Biochemist: The target is a phage protein, and its site has a striking glutamate, set between cysteines in a loop. The binder is an antibody Fv.

The target sequence: MALTKINVEIFVEMYDCECCGAYDTVSVTDDKGNDWYYDGHFGGTNCPFPIKTYSIRETKKNARKWYRENGFDAKISVSDKRM

The starting Fv: VH: EVKLVESGGGLVQPGGSRKLSCAASGFTISNDLMAWVRQAPGKGPEWVAFILPSGDDKYYADTVTGRFTISRENAKNTLYLEMSSLRSEDTAMYYCARDTPPTPNRKRSSYWGQGTSVTVSS VL: DVVMTQTPLSLPVSLGDQASISCRSSQSLLYKYGYILLHWYLQKPGQSPKLLIYKLSNLESGVPDRFSGSGSGTDFTLKISRVEAEDLGVYFCSQSLQPMATFGGGTKLEIK

Structure prediction before any mutation:
Amino acid sequence: MALTKINVEIFVEMYDCECCGAYDTVSVTDDKGNDWYYDGHFGGTNCPFPIKTYSIRETKKNARKWYRENGFDAKISVSDKRM
Amino acid sequence: EVKLVESGGGLVQPGGSRKLSCAASGFTISNDLMAWVRQAPGKGPEWVAFILPSGDDKYYADTVTGRFTISRENAKNTLYLEMSSLRSEDTAMYYCARDTPPTPNRKRSSYWGQGTSVTVSS
Amino acid sequence: DVVMTQTPLSLPVSLGDQASISCRSSQSLLYKYGYILLHWYLQKPGQSPKLLIYKLSNLESGVPDRFSGSGSGTDFTLKISRVEAEDLGVYFCSQSLQPMATFGGGTKLEIK
């Protein structure tokens, strides 16, 4: 069965919260208008697939699995700005 | 233009209660960490509480734990601080604050409101 | 908690002077990736504190380049190359390494 192509962007950054400490964050956006986040300190997320800030490879793997299960062939770009 | 407008302050007796509100305009608070910060006269600021975008995860300073409750109503674009068992050391200007995570197209930004004064005195 | 200590408490200046304000933390503010999580705020009379410098030396948008931040480990300095009237107020340093973030007690920059 043919899957629909979708572009997915994963943005990883160190978030410097004024009140609550510094931690890694991830945002995930795609062509369908999804905009999901993961908060690496408090564990807050609205992303439907697991995000691992310590393994971008594993995160990409989880993203591809979720998108495939939802009918999409995901082309994933990663921007990691923690450095 | 981003604005945060606090209200609900005033004079209250020790042991009393107050509910502060913070109305946001120029943005929607739905995806932002929101916080309350207070400043007693002549002192440095003190972060009191913060709440994650979902509204389920709330964090408090030790000085207020068990007495204060932070909450948010994303549909009304409003942040709240319920204060109970108030003490004289809670006397301060209370500011609402937003902290916006950076994205590729948005710089991080820091916004504090103008504050609402709470005075706890007999 | 990380304790932030500022000196001096009051810094009288004349307009056009160079000013230097010190901040010390009770522990290192070095974070992974090489960031130093030390920030400066300015509170002008009748206003809320405003972020001025973040992560040691980065100027917030709209902040003039006569402001600079520097330091290492636990010792930090804010400098103003030529003080203008709009710079007067109380300066606070803060740390964002550990929640709840904490502030110094403030340094009042005022006219002699």

Structural biologist: That glutamate is E18. The structures and binding effects are all predictions from modelled interfaces, not measurements. Numbering is sequential along each chain. Binder residues carry HC or LC, for heavy or light chain, and unmarked residues are the target's. Each round alters the template, the best design so far.

Biochemist: Is LC Y33K bad news for binding?

Structural biologist: Yes, it's predicted to be bad news. The CDR-L1 tyrosine lies against M14, R82 and M83 and hydrogen-bonds to D24. Lysine might pair with D24, but lacks the broad ring and could repel R82. That is only inference, since the variant has no reliable pose.

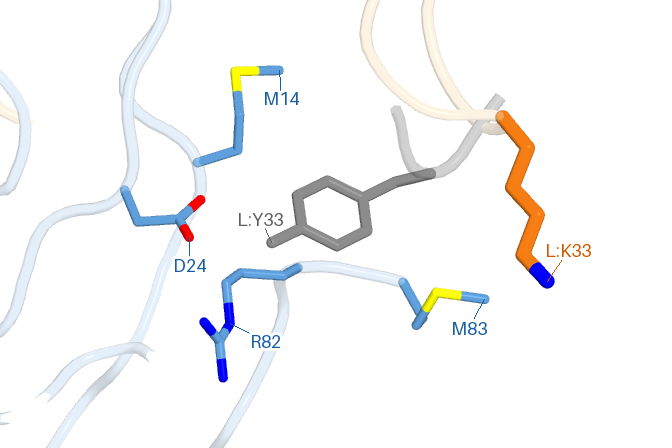
LC Y33K overlaid on the template's pose near M14, D24, R82 and M83, with the old side chain gray, the new orange and target residues blue. In every panel, a dashed line is a polar contact in that particular model; only those that persist from model to model count as bonds in the text.

Biochemist: Quick check on HC F50W+P102G with LC S96D+A101F: gain, loss, or wash?

Structural biologist: A large predicted loss. In the template, HC F50 covers C19, C20 and F42, HC P102 meets E13, LC S96 hydrogen-bonds to D16, and LC A101 sits against C19. Crowding the cysteines or placing an acid beside D16 could hurt, but the pose is uncertain and no single mutation can be blamed.

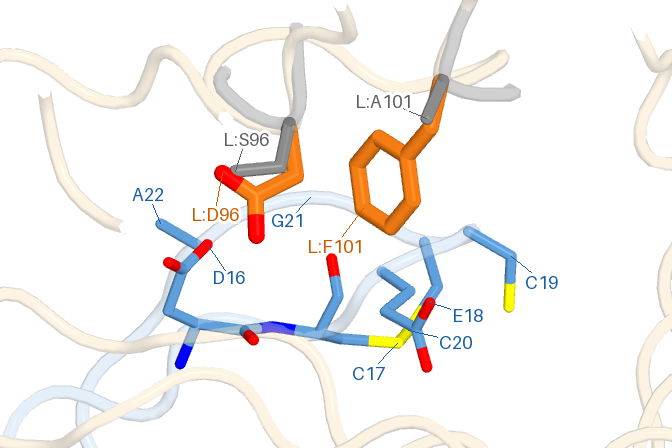
LC S96D+A101F overlaid on the template's pose, along D16 to A22.

Biochemist: Give me the expected outcome of LC A101S against the template.

Structural biologist: Likely comparable. This CDR-L3 position keeps its backbone hydrogen bond with C19, and serine adds bonds to the backbone of E18 and C19. LC S96 loses its bond to D16, perhaps cancelling the benefit.

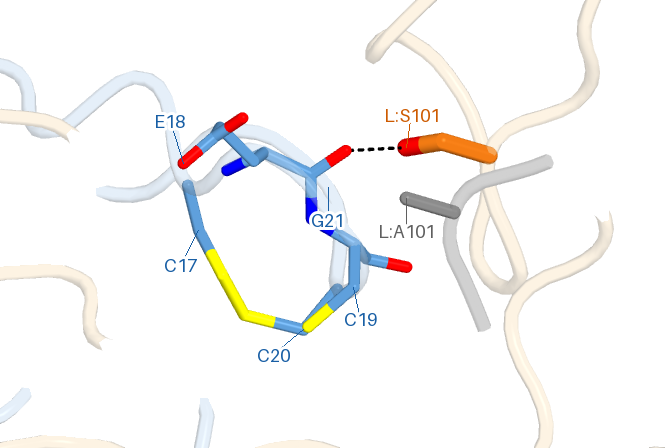
LC A101S beside E18, C19 and C20.

Biochemist: Does HC S54F spell trouble?

Structural biologist: No, the prediction is good news. The CDR-H2 serine only grazes Y37, whereas phenylalanine rests against Y37, T45 and N46, probably covering surface that serine leaves open. In CDR-H3, HC P101 also gains contact with Y37 and HC T103 with S27. This becomes the template.

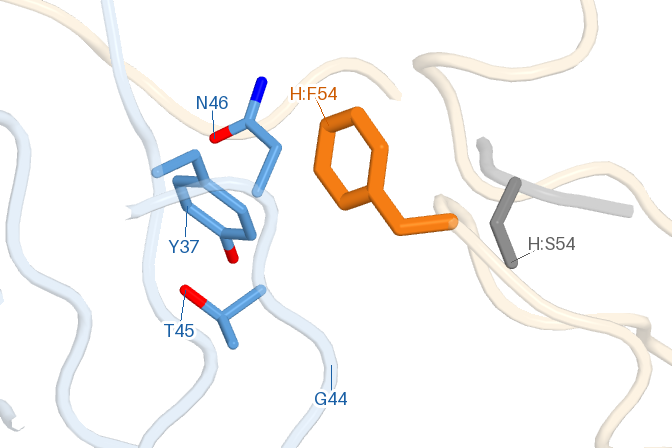
HC S54F beside Y37, G44, T45 and N46.

Biochemist: LC P99F: gain, loss, or wash?

Structural biologist: A predicted wash. The CDR-L3 proline already touches C20. Phenylalanine keeps that and reaches F42, but the extra contact brings no evident benefit, so proline stays.

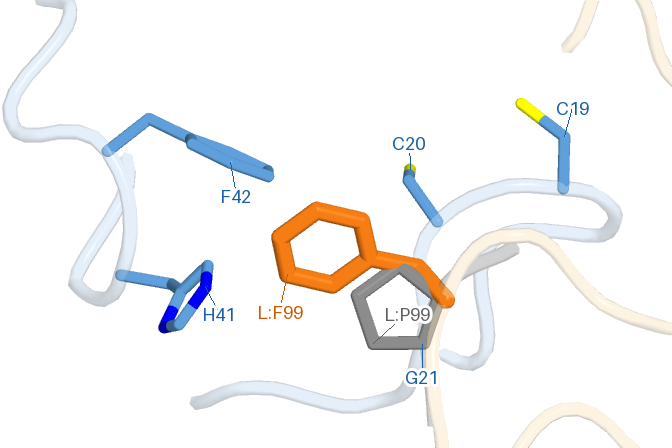
LC P99F near C20 and F42.

Biochemist: What is the expected outcome of HC D99L+T103R?

Structural biologist: Likely improved, and both CDR-H3 mutations carry forward. The aspartate hydrogen-bonds to Y15 and the E18 backbone, but puts negative charge beside E18. Leucine trades those bonds for packing against E18 and C19, plausibly relieving repulsion. Arginine swaps threonine's S27 contact for a salt bridge with D35 and packing on Y37. This round can't divide the credit.

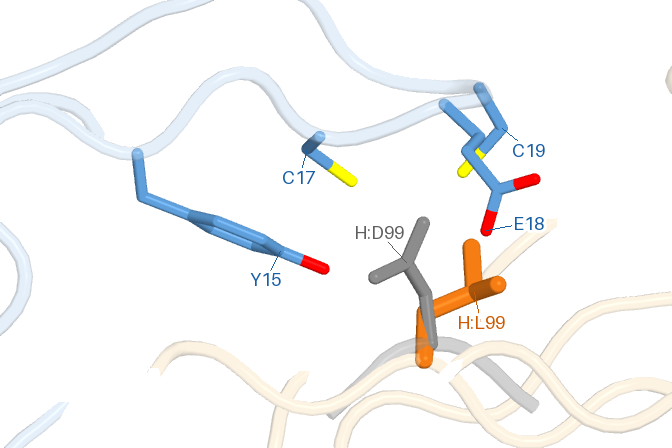
HC D99L beside Y15, C17, E18 and C19.

Biochemist: Is LC Y35I bad news?

Structural biologist: Yes, binding is predicted to weaken. Both side chains touch M14, but LC Y31 loses its hydrogen bond to the A22 backbone and LC Y33 its packing against D24. The ring may help position its CDR-L1 neighbors.

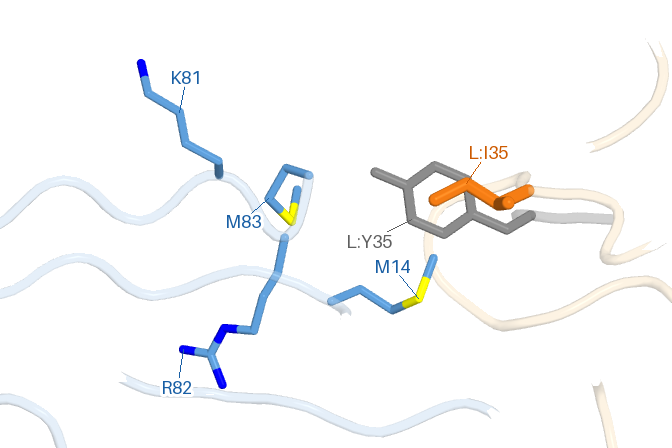
LC Y35I near M14, K81, R82 and M83.

Biochemist: And HC N105R with LC L97V: gain, loss, or wash?

Structural biologist: A predicted loss. HC 105 has no stable hold on the target as either residue. LC L97 brushes G21 and A22, and valine brushes only A22. Such marginal contacts don't explain the drop.

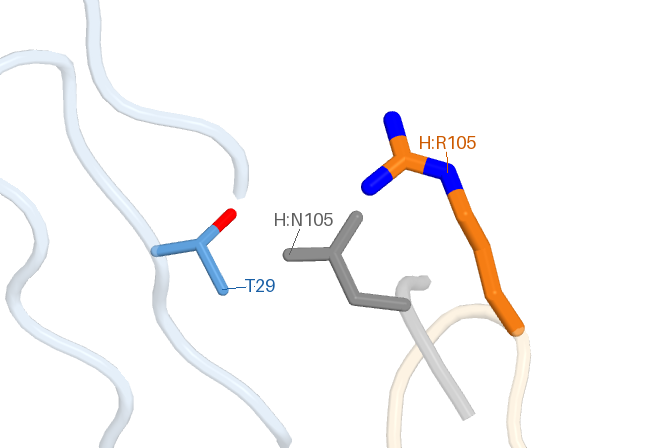
HC N105R near T29.

Biochemist: How should HC P101F+R103Y with LC S96R+P99N compare with the template?

Structural biologist: Likely impaired. LC R96 gains a salt bridge with D16, and LC N99 still touches C20. But HC 101 keeps only Y37 of its two tyrosine partners, losing Y15, and HC 103 gives up the D35 bridge. HC L33 also leaves C17 and C20, and HC F54 leaves T45. The lost packing may outweigh the new charge pair.

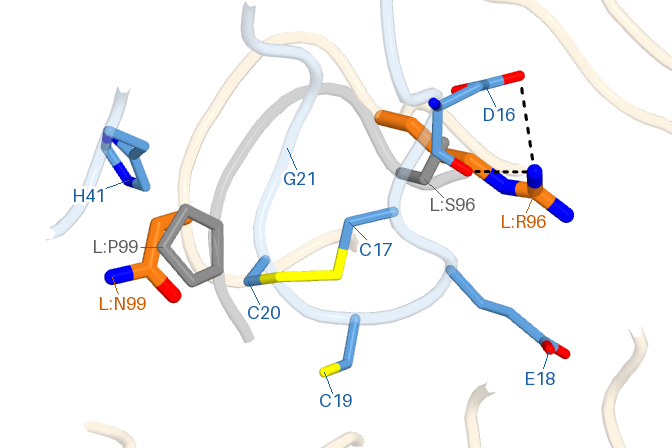
LC S96R+P99N near D16, E18 and C20.

Biochemist: Is HC R108E bad news for binding?

Structural biologist: Neither good nor bad, as modelled, so arginine stays. It salt-bridges D16 and hydrogen-bonds to its backbone, while glutamate lies against Y15 instead. New hydrogen bonds from LC H39 to D16 and HC R103 to S27 may compensate. The bridge appears dispensable.

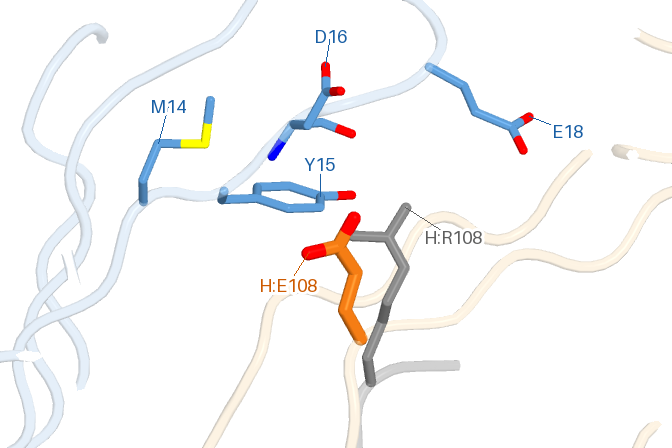
HC R108E near Y15, D16 and E18.

Biochemist: Quick check on HC L52P+G55S with LC P99F+A101G: which way does it go?

Structural biologist: A predicted gain, and all four enter the template. HC 52 still touches F42, HC 55 stays clear of the target, and LC 99 still meets C20. Glycine at LC 101 gives up packing on C19 but keeps the backbone bond. Elsewhere HC F54 reaches G44 and LC L51 meets E18, though LC S96 loses its backbone bond with A22. The loops may settle better. LC P99F was neutral alone, and the others aren't isolated.

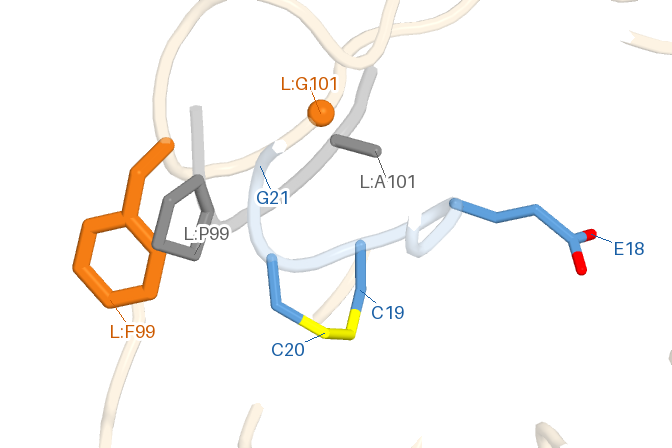
LC P99F+A101G beside E18, C19, C20 and G21.

Biochemist: What is expected of the reversion HC F54S?

Structural biologist: Likely much impaired. The ring's contacts with Y37, G44, T45 and N46 all vanish, and serine finds no lasting partner. HC L33 also loses C20, and LC Y31 its bond to A22. With both directions agreeing, the phenylalanine looks like an anchor.

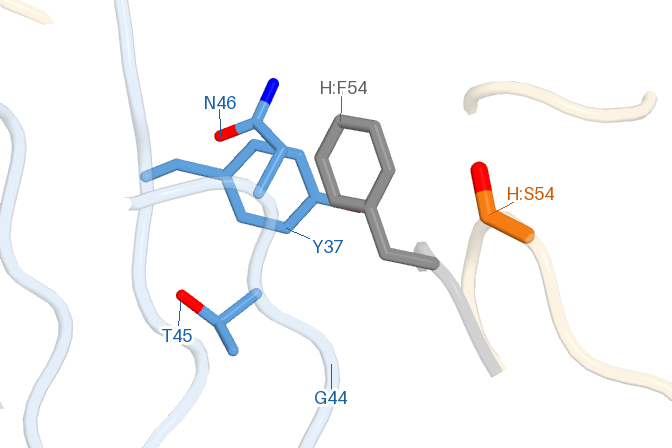
HC F54S near Y37, G44, T45 and N46.

Biochemist: Is HC P53Y+F54L+Y59L with LC G101R bad news?

Structural biologist: Yes, very bad in the prediction. HC 53 retains Y37 and HC 59 retains F42, but leucine at HC 54 misses T45. LC R101 adds a D16 salt bridge and backbone bonds from D16 to E18, while HC R108 loses its bond to the D16 backbone and HC L33 leaves C20. Removing two rings or crowding the cysteine loop could be responsible.

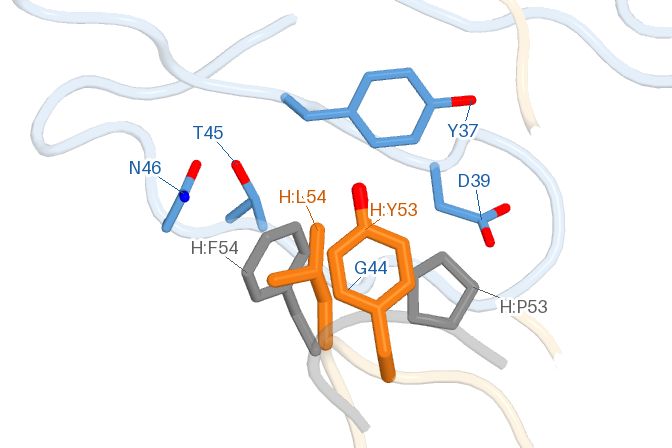
HC P53Y+F54L near Y37, G44, T45 and N46.

Biochemist: HC Y59I+L99F+R108H with LC Y35L: gain, loss, or wash?

Structural biologist: A large predicted loss. HC I59 still meets F42. HC F99 keeps E18 but shifts from C19 to C17. Histidine replaces the arginine's bridges to D16 and E18 with a hydrogen bond and packing at E18. LC L35 keeps M14 but loses tyrosine's bond to the R82 backbone. That fits isoleucine's poor showing there, though the blame can't be apportioned.

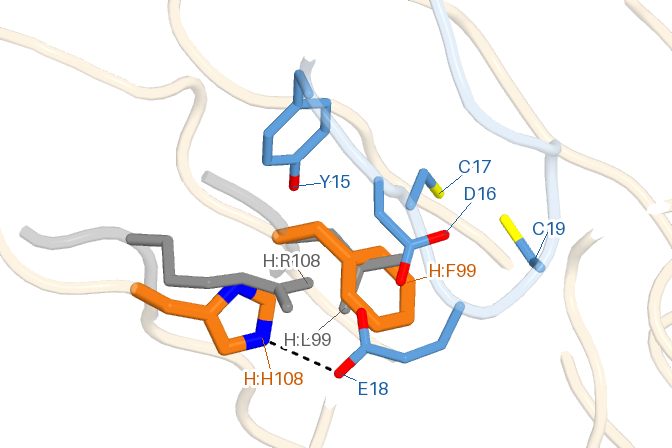
HC L99F+R108H beside D16, C17, E18 and C19.

Biochemist: Give me the expected outcome of HC P101L+S109H.

Structural biologist: Likely impaired. Leucine touches Y15 and Y37 just as proline does, and histidine loses serine's faint contact with E18. Elsewhere LC H39 leaves D16, LC L51 leaves E18, and HC R103 loses its S27 bond. Proline's rigidity may help shape CDR-H3, but it isn't changed alone.

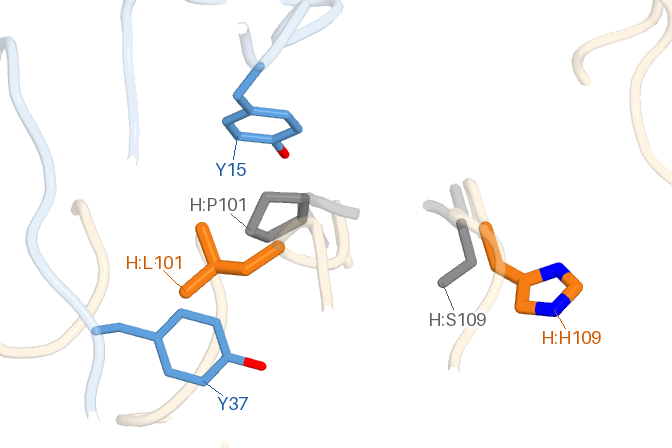
HC P101L+S109H with Y15 and Y37.

Biochemist: Does HC Y59R+R108L spell trouble?

Structural biologist: Yes, serious trouble is predicted. HC R59 still touches F42, but leucine at HC 108 abandons D16 and E18. HC W47 loses its bond to the E18 backbone and LC K32 its D24 bridge, and new LC contacts with D16 don't make up for it. Since HC 108 tolerated glutamate, I suspect the missing tyrosine, although leucine may also suit those acids poorly.

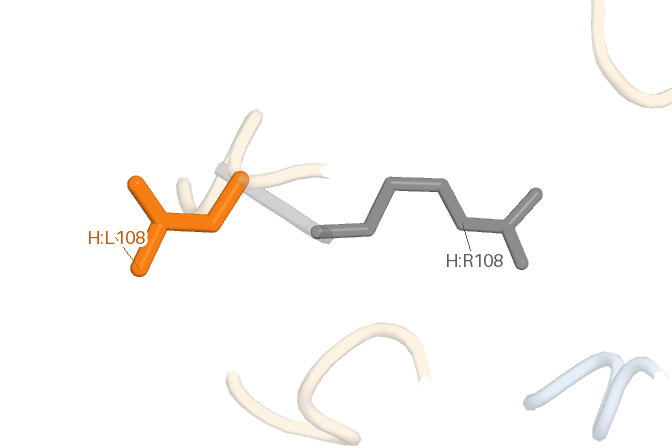
HC R108L with the earlier binder overlaid on the new pose, and no target residue near enough to draw.

Biochemist: The reversion HC R103T: gain, loss, or wash?

Structural biologist: A predicted wash, so arginine stays. It bridges D35, hydrogen-bonds to S27 and the W36 backbone, and lies against Y37, while threonine merely touches S27. Those bonds apparently add little, perhaps because water competes for them. That suggests HC D99L drove their joint gain, though the template has changed since.

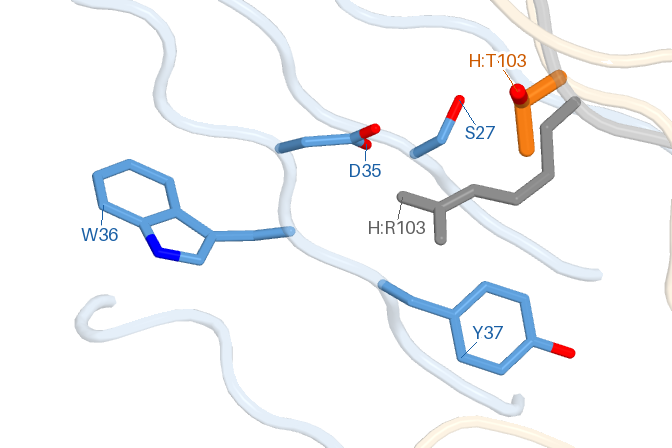
HC R103T near S27, D35, W36 and Y37.

Biochemist: Which design is best overall?

Structural biologist: The one carrying HC L52P+S54F+G55S+D99L+T103R and LC P99F+A101G. It is predicted to bind far better than the start, with a confidently modelled interface.

Its sequence: VH: EVKLVESGGGLVQPGGSRKLSCAASGFTISNDLMAWVRQAPGKGPEWVAFIPPFSDDKYYADTVTGRFTISRENAKNTLYLEMSSLRSEDTAMYYCARLTPPRPNRKRSSYWGQGTSVTVSS VL: DVVMTQTPLSLPVSLGDQASISCRSSQSLLYKYGYILLHWYLQKPGQSPKLLIYKLSNLESGVPDRFSGSGSGTDFTLKISRVEAEDLGVYFCSQSLQFMGTFGGGTKLEIK

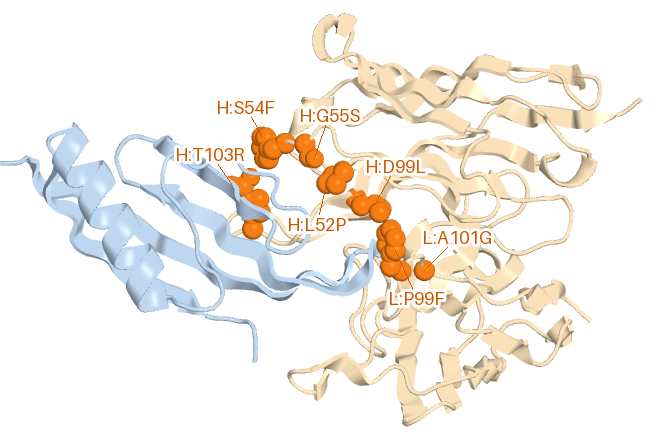
The final complex, with the target pale blue, the binder pale orange and side chains that differ from the start as orange spheres.

Biochemist: So what does this target want from a binder?

Structural biologist: The predictions favor close packing around the cysteine loop, with aromatic rings on the neighboring patches. The clearest case is phenylalanine at HC 54, over Y37, G44, T45 and N46. Tyrosines at LC 33 and LC 35 are favored against M14. Tyrosine at HC 59 beside F42 and proline at HC 101 against Y15 and Y37 also look worth keeping, though the evidence comes only from combined mutations.

At the loop itself, the best model has HC L33, W47 and F50 against the cysteines, with HC S110 and LC Y41 hydrogen-bonding to E18. The predictions lean toward uncharged leucine at HC 99 and a small residue at LC 101, whose backbone bonds with C19.

They argue against stripping away those rings and, less firmly, against an acid at HC 99 or bulk at LC 101. Nor do they reward salt bridges for their own sake: despite the site's many acids, the arginines at HC 103 and HC 108 can each be replaced with little predicted change.